A binder that covers charged side chains must make up for the water it strips from them. That is the problem posed by this site on a metalloregulator ArsR/SmtB family transcription factor from Actinomycetota, where two helical stretches and a short loop mix several carboxylates and a pair of arginines with nonpolar residues.

The target sequence: MMPHNARPVHEAKAVLFRVLGHPARVRILEILADGEQSVGALQAALGLDSSGTSQHLAALRRVGVVESRRAGTSVFYRVDDPRVFDLLSAGRDIIGRRLTTEQSMLVDLRN

The binder is a nanobody (VHH), with this starting sequence: QVQLVESGGGLVQAGGSLRLSCAASGRTSSIRAMGWFRRAPGKEREFVATIGWLSGKPFYTDSVKGRFTISRDHAKNTVSLQMNSLRPEDTAVYYCAAATVTRNPRLIETYSYWGQGTRVTVSA

Structure prediction before any mutation:
């Protein structure tokens, strides 16, 4: 359940975007686009200690973007609603369109 | 809808190299993984190498590790497979594949879009 489910939708969206607005959390989601991952795999991929990784995962879970399950001594995280990946892709397209245009112009000038 | 066009296949002697390329068009913002599967004569398609589209993480079948390198170019929506130290057992039709679902990139079931295939023949 969203923390402020009785509030206007634009406020709930703002909470979601504020949580997503961290490089480590974006990277976690990019990795989870490959499917479910253990906390150990995420920790290794991020180069963070276990405390930092756990804090980011907790923040993402609080807004319902990721879910966890325990399997033996391991905890695994996943994304159940794939629309978060559409959001990431749209962001990449916005940024990449701008970067590609700038790099194409620089390459053309050098050639 | 995603369309895939492969290139770069051919005939090469054992120990040689080839570079395969695959360009995606259509609804490319939906792509979550891309890569290569192959079909040797009389066999089913098998996983070769794929790359998570958002993560950039490569995945390889054991028999090609250290010899093949997969890479992606987001701007061109292209995936490439550099195949070095080729062996006769690498002879197959190589198919580019793309997935629009968030599943394990190693699994053939993840992929719904396929190219027409490019033939690679490695002579002894």
């Amino acid at each position: 359940m969203m923390p402020h489910n009785a509030r206007p939708v634009h406020e709930a969206k703002a909470v979601l975007f504020r949580v997503l607005g961290h490089p480590a959390r974006v990277r976690i989601l990019e990795i989870l686009a490959d499917g479910e991952q253990s906390v150990g795999a995420l920790q290794a991929a991020l180069g963070l200690d276990s405390s930092g990784t756990s804090q980011h995962l907790a923040a993402l879970r609080r807004v319902g973007v990721v879910e966890s399950r325990r399997a033996g001594t391991s905890v695994f995280y996943r994304v159940d609603d794939p629309r978060v990946f559409d959001l990431l892709s749209a962001g990449r397209d916005i940024i990449g369109r701008r970067l590609t245009t700038e790099q194409s112009m620089l390459v053309d000038l050098r050639n | 809808q995603v369309q895939l066009v492969e290139s770069g296949g051919g005939l090469v002697q054992a120990g040689g190299s080839l570079r395969l390329s695959c360009a995606a068009s259509g609804r490319t913002s939906s792509i979550r993984a891309m890569g290569w599967f192959r079909r040797a004569p009389g066999k089913e398609r098998e996983f070769v190498a794929t790359i998570g589209w958002l993560s950039g993480k490569p995945f390889y079948t054991d028999s090609v590790k250290g010899r093949f390198t997969i890479s992606r170019d987001h701007a061109k929506n292209t995936v490439s497979l550099q195949m070095n130290s080729l062996r006769p057992e690498d002879t197959a039709v190589y198919y580019c594949a793309a997935a629009t679902v968030t599943r394990n990139p190693r699994l053939i079931e993840t992929y719904s879009y396929w190219g027409q295939g490019t033939r690679v023949t490695v002579s002894a």

Numbering runs sequentially along each chain and follows no antibody scheme. All structures and binding outcomes here are computed, and none is measured. Each candidate is compared with the template, meaning the best design so far.

## Candidate 1: P105L

Pro105, in the binder's CDR3, rests against target Asp34, and P105L replaces its ring with a branched chain. The candidate is predicted to bind far worse. No reliable bound arrangement emerges, so new contacts cannot be assigned. Proline's compact shape or its restraint on the loop may matter more than nonpolar character alone.

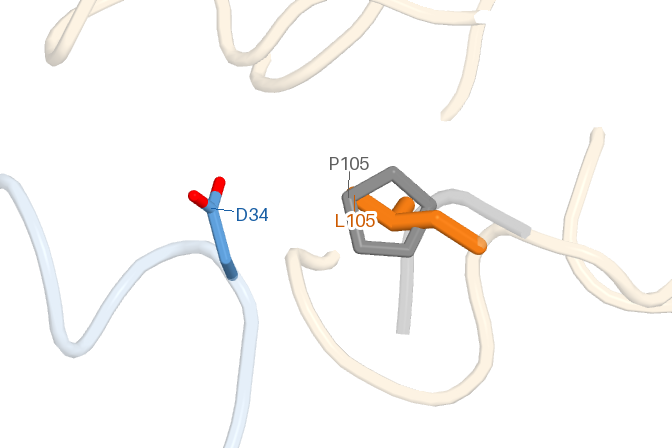
P105L overlaid on the template's pose near target Asp34, with the old side chain gray, the new one orange and the target's residues blue. Each close-up shows one of several predicted models, with close polar atoms joined by dashes; the description keeps to bonds found in a majority of the models.

## Candidate 2: G52R

G52R puts a long, cationic side chain in CDR2, where Gly52 only grazes target Asp34. Predicted binding is far worse, and the complex is too uncertain to interpret. Although arginine complements a carboxylate in charge, there is probably too little room for it here.

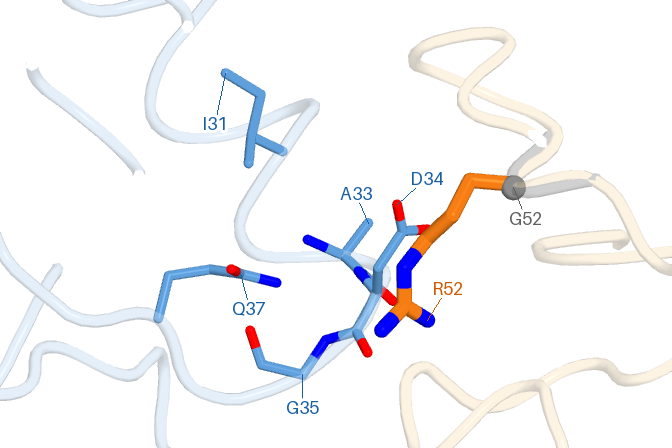
G52R overlaid on the template's pose, with target Ile31, Ala33, Asp34, Gly35 and Gln37.

## Candidate 3: R103S

Arg103 of CDR3 makes only slight contact with target Ala33, Asp34 and Gly35. Shortening it through R103S gives a candidate predicted to bind much worse, with no dependable placement on the target. Such light contacts do not explain the loss. The arginine might support the loop's shape or attract the acidic surface from a distance.

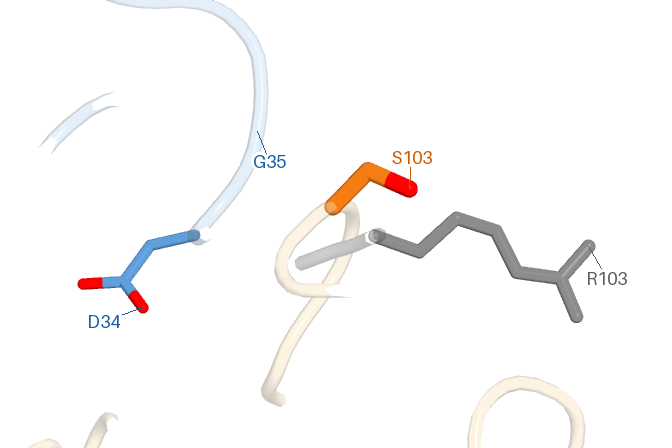
R103S superimposed on the template's pose beside target Asp34 and Gly35.

## Candidate 4: S29F

S29F introduces an aromatic ring in CDR1, where Ser29 just reaches target Ser89 and Asp93. This candidate is predicted to bind better and replaces the starting design as the template. Phe29 lies against target Asp86, Ser89 and Ala90, and the gain likely comes from covering helix surface that serine leaves open.

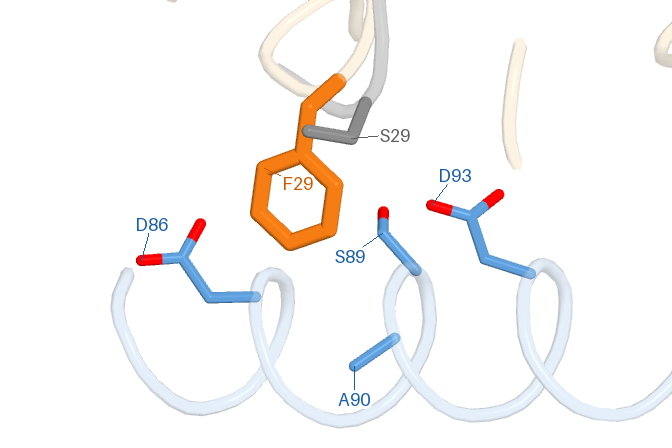
S29F with target Asp86, Ser89, Ala90 and Asp93.

## Candidate 5: T102R

In CDR3, Thr102 sits against target Ala33 and Phe85, and T102R makes it longer and positively charged. The prediction is for far worse binding, without a trustworthy bound geometry. A bulky group that needs water or polar partners is probably ill suited to these nonpolar neighbours.

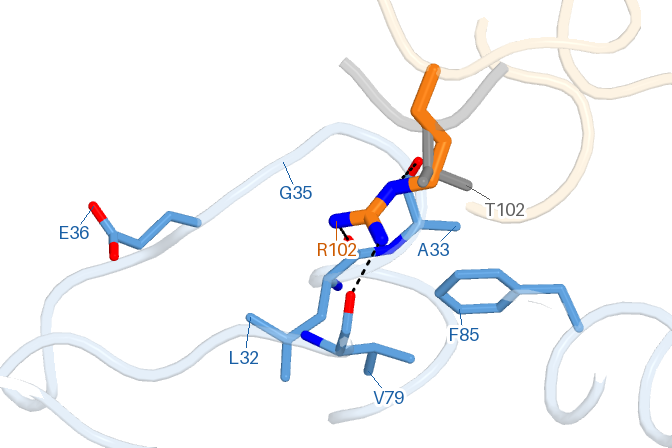
T102R among target residues including Leu32, Ala33, Glu36 and Phe85.

## Candidate 6: S55D

Ser55 of CDR2 makes a backbone hydrogen bond to target Arg27 and another hydrogen bond to target Asp34. With S55D, the nanobody is predicted to bind far worse, and its position becomes uncertain. Aspartate lacks serine's hydroxyl donor, and repulsion from target Glu30 and Asp34 may outweigh any attraction to Arg27.

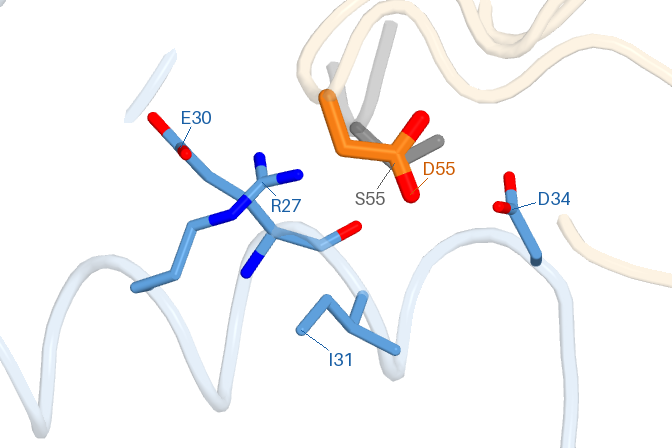
S55D placed in the template's pose, with target Arg27, Glu30, Ile31 and Asp34.

## Candidate 7: P105R

P105R exchanges the CDR3 proline that touches target Asp34 for arginine. The candidate is predicted to bind worse. Arg105 does form a salt bridge with Asp34, and binder Thr102 gains a hydrogen bond to the backbone of target Ala33. However, binder Phe59 loses its contact with Asp34, and Thr102 its contact with target Phe85. The new polar bonds apparently fail to repay the lost packing and loop restraint.

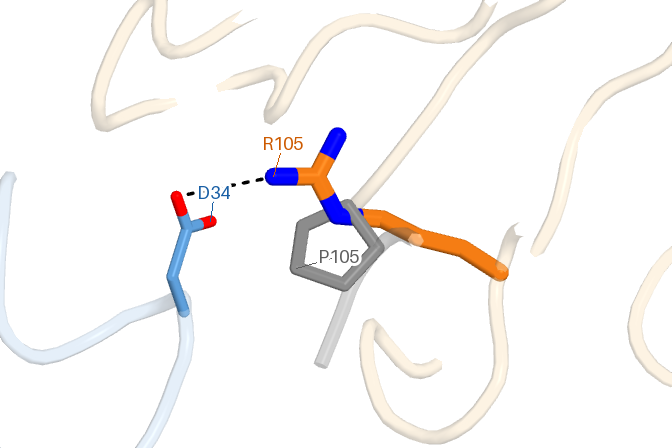
P105R beside target Asp34.

## Candidate 8: S55Q

S55Q puts a neutral amide in place of the CDR2 serine bonded to target Arg27 and Asp34. Binding is expected to be much worse, and no well-defined complex results. Since both aspartate and glutamine fare poorly, charge cannot be the whole explanation. The position probably needs a small hydrogen-bond donor.

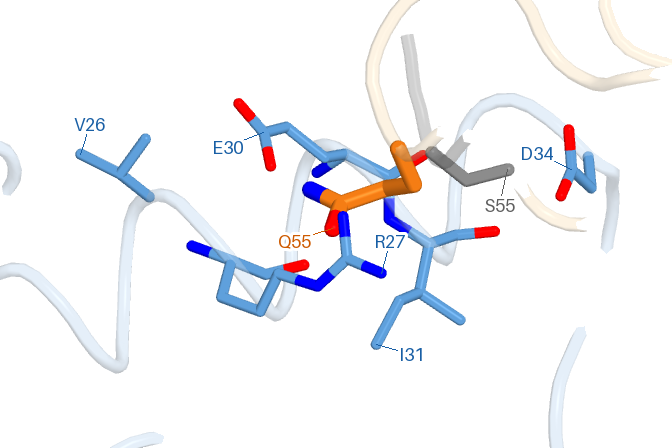
S55Q overlaid on the template's pose near target Val26, Arg27, Glu30, Ile31 and Asp34.

## Candidate 9: R32Y

Arg32 of CDR1 lies against target Phe85 and forms a salt bridge with target Asp86. R32Y substitutes a phenol ring and is predicted to make binding far worse, leaving the contacts unresolved. Tyrosine could in principle pack and donate a hydrogen bond, but it cannot supply the ion pair, a likely source of the loss.

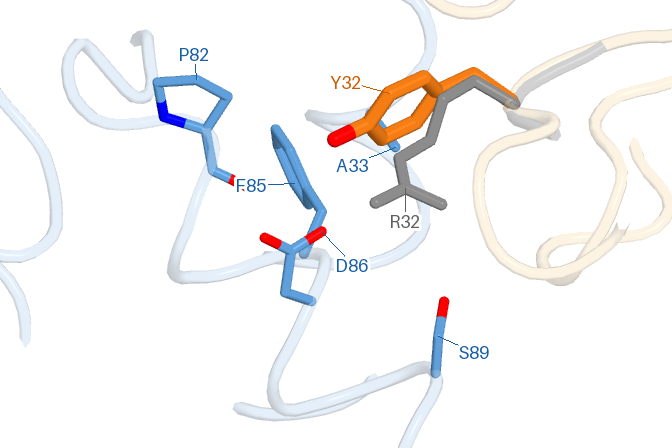
R32Y in the template's pose, with target Ala33, Pro82, Phe85, Asp86 and Ser89.

## Candidate 10: R32F

R32F sets a wholly nonpolar ring where binder Arg32 meets target Phe85 and Asp86. This candidate too is predicted to bind far worse and has no credible docked structure. The two aromatic changes together suggest that the difficulty lies in losing arginine's charge and flexible reach, whether or not the ring carries a hydroxyl.

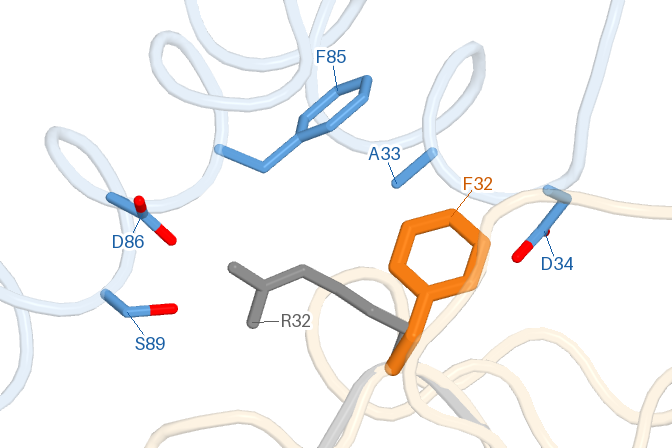
R32F in the template's pose, with target Ala33, Asp34, Phe85, Asp86 and Ser89.

## Candidate 11: N104D

Asn104 of CDR3 brushes target Asp34, and N104D turns its amide into a carboxylate. Predicted binding is better, so the change joins S29F in the template. Asp104 forms a backbone-to-backbone hydrogen bond with Asp34. Because that bond involves neither side chain, the benefit may be indirect, arising from a small adjustment of the loop.

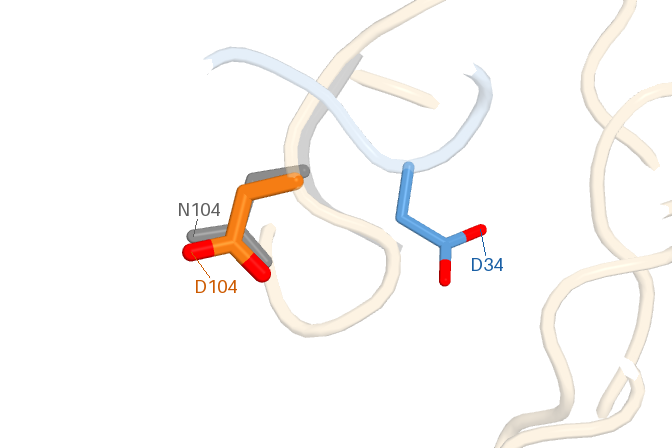
N104D next to target Asp34.

## Candidate 12: T102V

T102V swaps a hydroxyl for a methyl group on the CDR3 residue that contacts target Ala33 and Phe85. The result is predicted to bind far better and becomes the template. Val102 now packs against target Asp34, while the backbone hydrogen bond from binder Asp104 disappears. These contacts alone do not account for so large a gain. Plausibly, valine keeps threonine's shape but is easier to bury, which also fits the poor result with arginine.

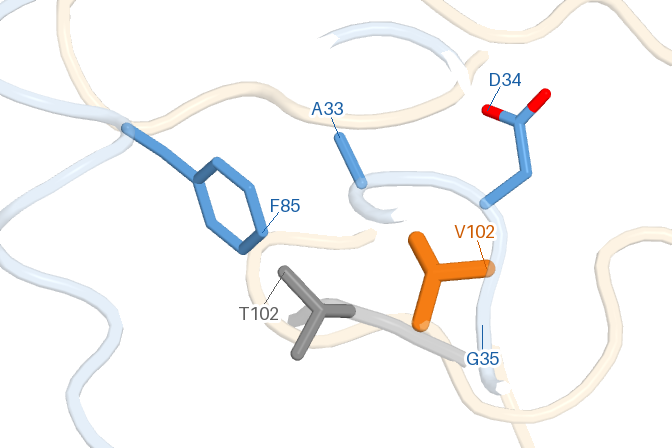
T102V with target Ala33, Asp34, Gly35 and Phe85.

## Candidate 13: G52Q

G52Q adds an uncharged polar side chain to the CDR2 glycine at the edge of target Asp34. Much worse binding is predicted, and the nanobody cannot be placed with confidence. Taken with G52R, this points to a shortage of space, or to a backbone conformation that favors glycine.

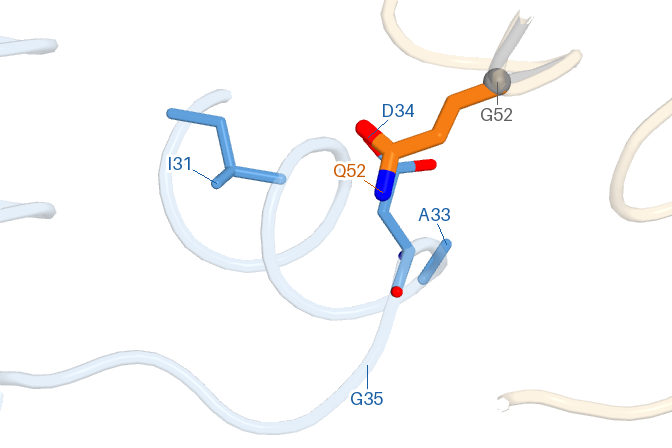
G52Q superimposed on the template's pose near target Ile31, Ala33, Asp34 and Gly35.

## Candidate 14: R32Y

R32Y is now applied to the template carrying Asp104 and Val102. Here binder Arg32 touches target Phe85, pairs with Asp86 and hydrogen-bonds to Ser89. Once more the candidate is predicted to bind far worse, with no settled binding mode. The gains in CDR3 seem unable to compensate for removing this arginine.

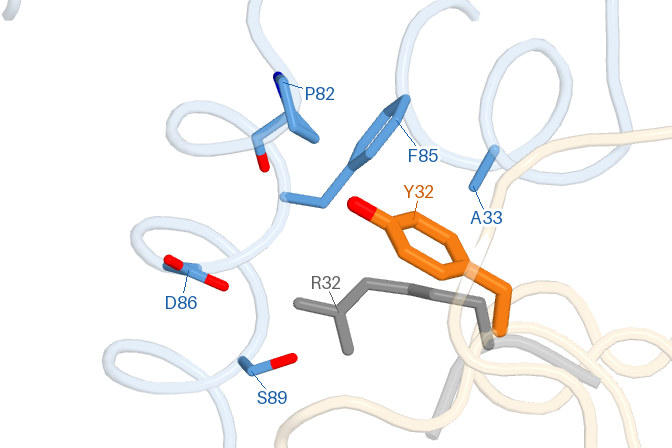
R32Y overlaid on the current template's pose, with target Ala33, Pro82, Phe85, Asp86 and Ser89.

## Candidate 15: F29I

Binder Phe29 spans target Asp86, Ser89 and Ala90, and F29I trades its ring for a smaller branched chain. The candidate is predicted to bind worse, so phenylalanine stays. Ile29 still touches Ser89 and Ala90 but no longer packs against Asp86, suggesting that the breadth of the ring matters.

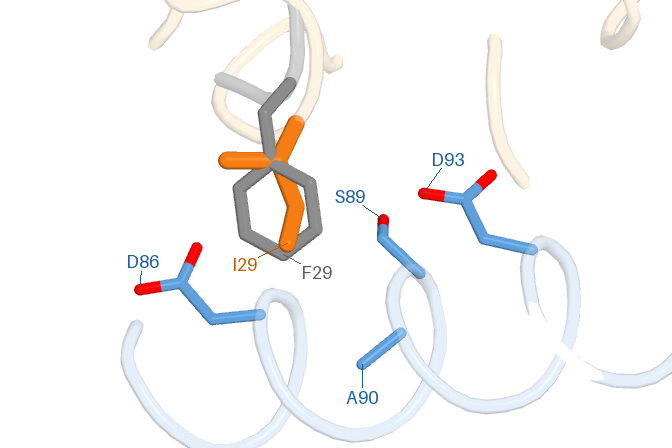
F29I with target Asp86, Ser89, Ala90 and Asp93.

## Candidate 16: L54K

Leu54 of CDR2 nestles among target Glu30, Ala33, Phe85 and Leu88, and L54K replaces it with a flexible amine. Predicted binding is far worse, and no reliable complex is obtained. Burying a charge in this largely nonpolar patch probably costs more than pairing with Glu30 could return.

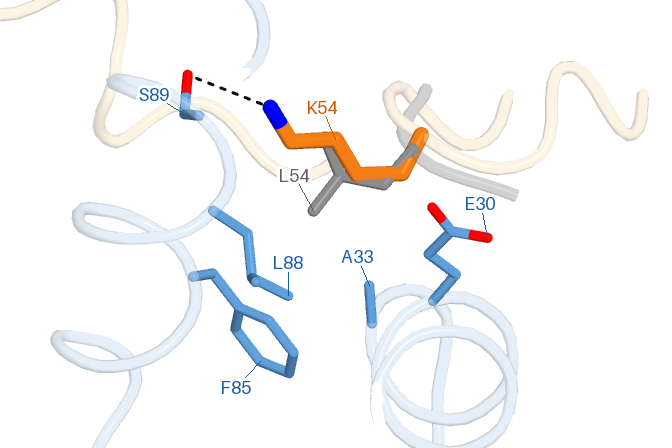
L54K with target Glu30, Ala33, Phe85, Leu88 and Ser89.

## The final design

The best design is candidate 12, carrying S29F+T102V+N104D. It is predicted to bind far better than the start, and its interface is modelled with confidence.

Its sequence: QVQLVESGGGLVQAGGSLRLSCAASGRTFSIRAMGWFRRAPGKEREFVATIGWLSGKPFYTDSVKGRFTISRDHAKNTVSLQMNSLRPEDTAVYYCAAATVVRDPRLIETYSYWGQGTRVTVSA

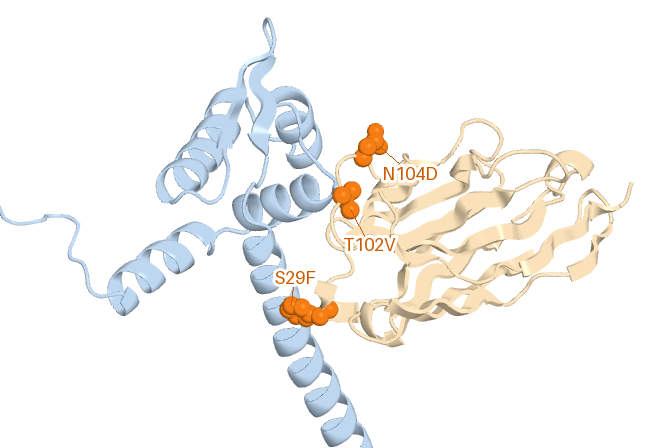
The whole final complex, with the target pale blue, the binder pale orange and the side chains that differ from the start as orange spheres.

## What the site asks of a binder

Along the target helix from Phe85 to Arg92, the predictions favor a broad aromatic ring at binder position 29 and an arginine at 32, which combines packing, a salt bridge and a hydrogen bond. Framework His74 also touches target Arg92, although no candidate tests its importance. At binder position 54, a nonpolar leucine bridges the two helical stretches.

Around target Asp34, the predictions favor close fit over added positive charge. The preferred binder residues are glycine at 52, a small hydroxyl donor at 55, a compact nonpolar valine at 102 and proline at 105, with the untested Phe59 packing alongside. Arg103 and Asp104 are also favored despite making little direct contact in the final design.

The changes to avoid, by these predictions, are added bulk at 52 or 55, aromatic replacements at 32, shortening 103 to serine, giving up the proline at 105, and long cationic side chains at 54 or 102. On this acidic surface, even a new salt bridge can accompany worse predicted binding when nearby packing is lost.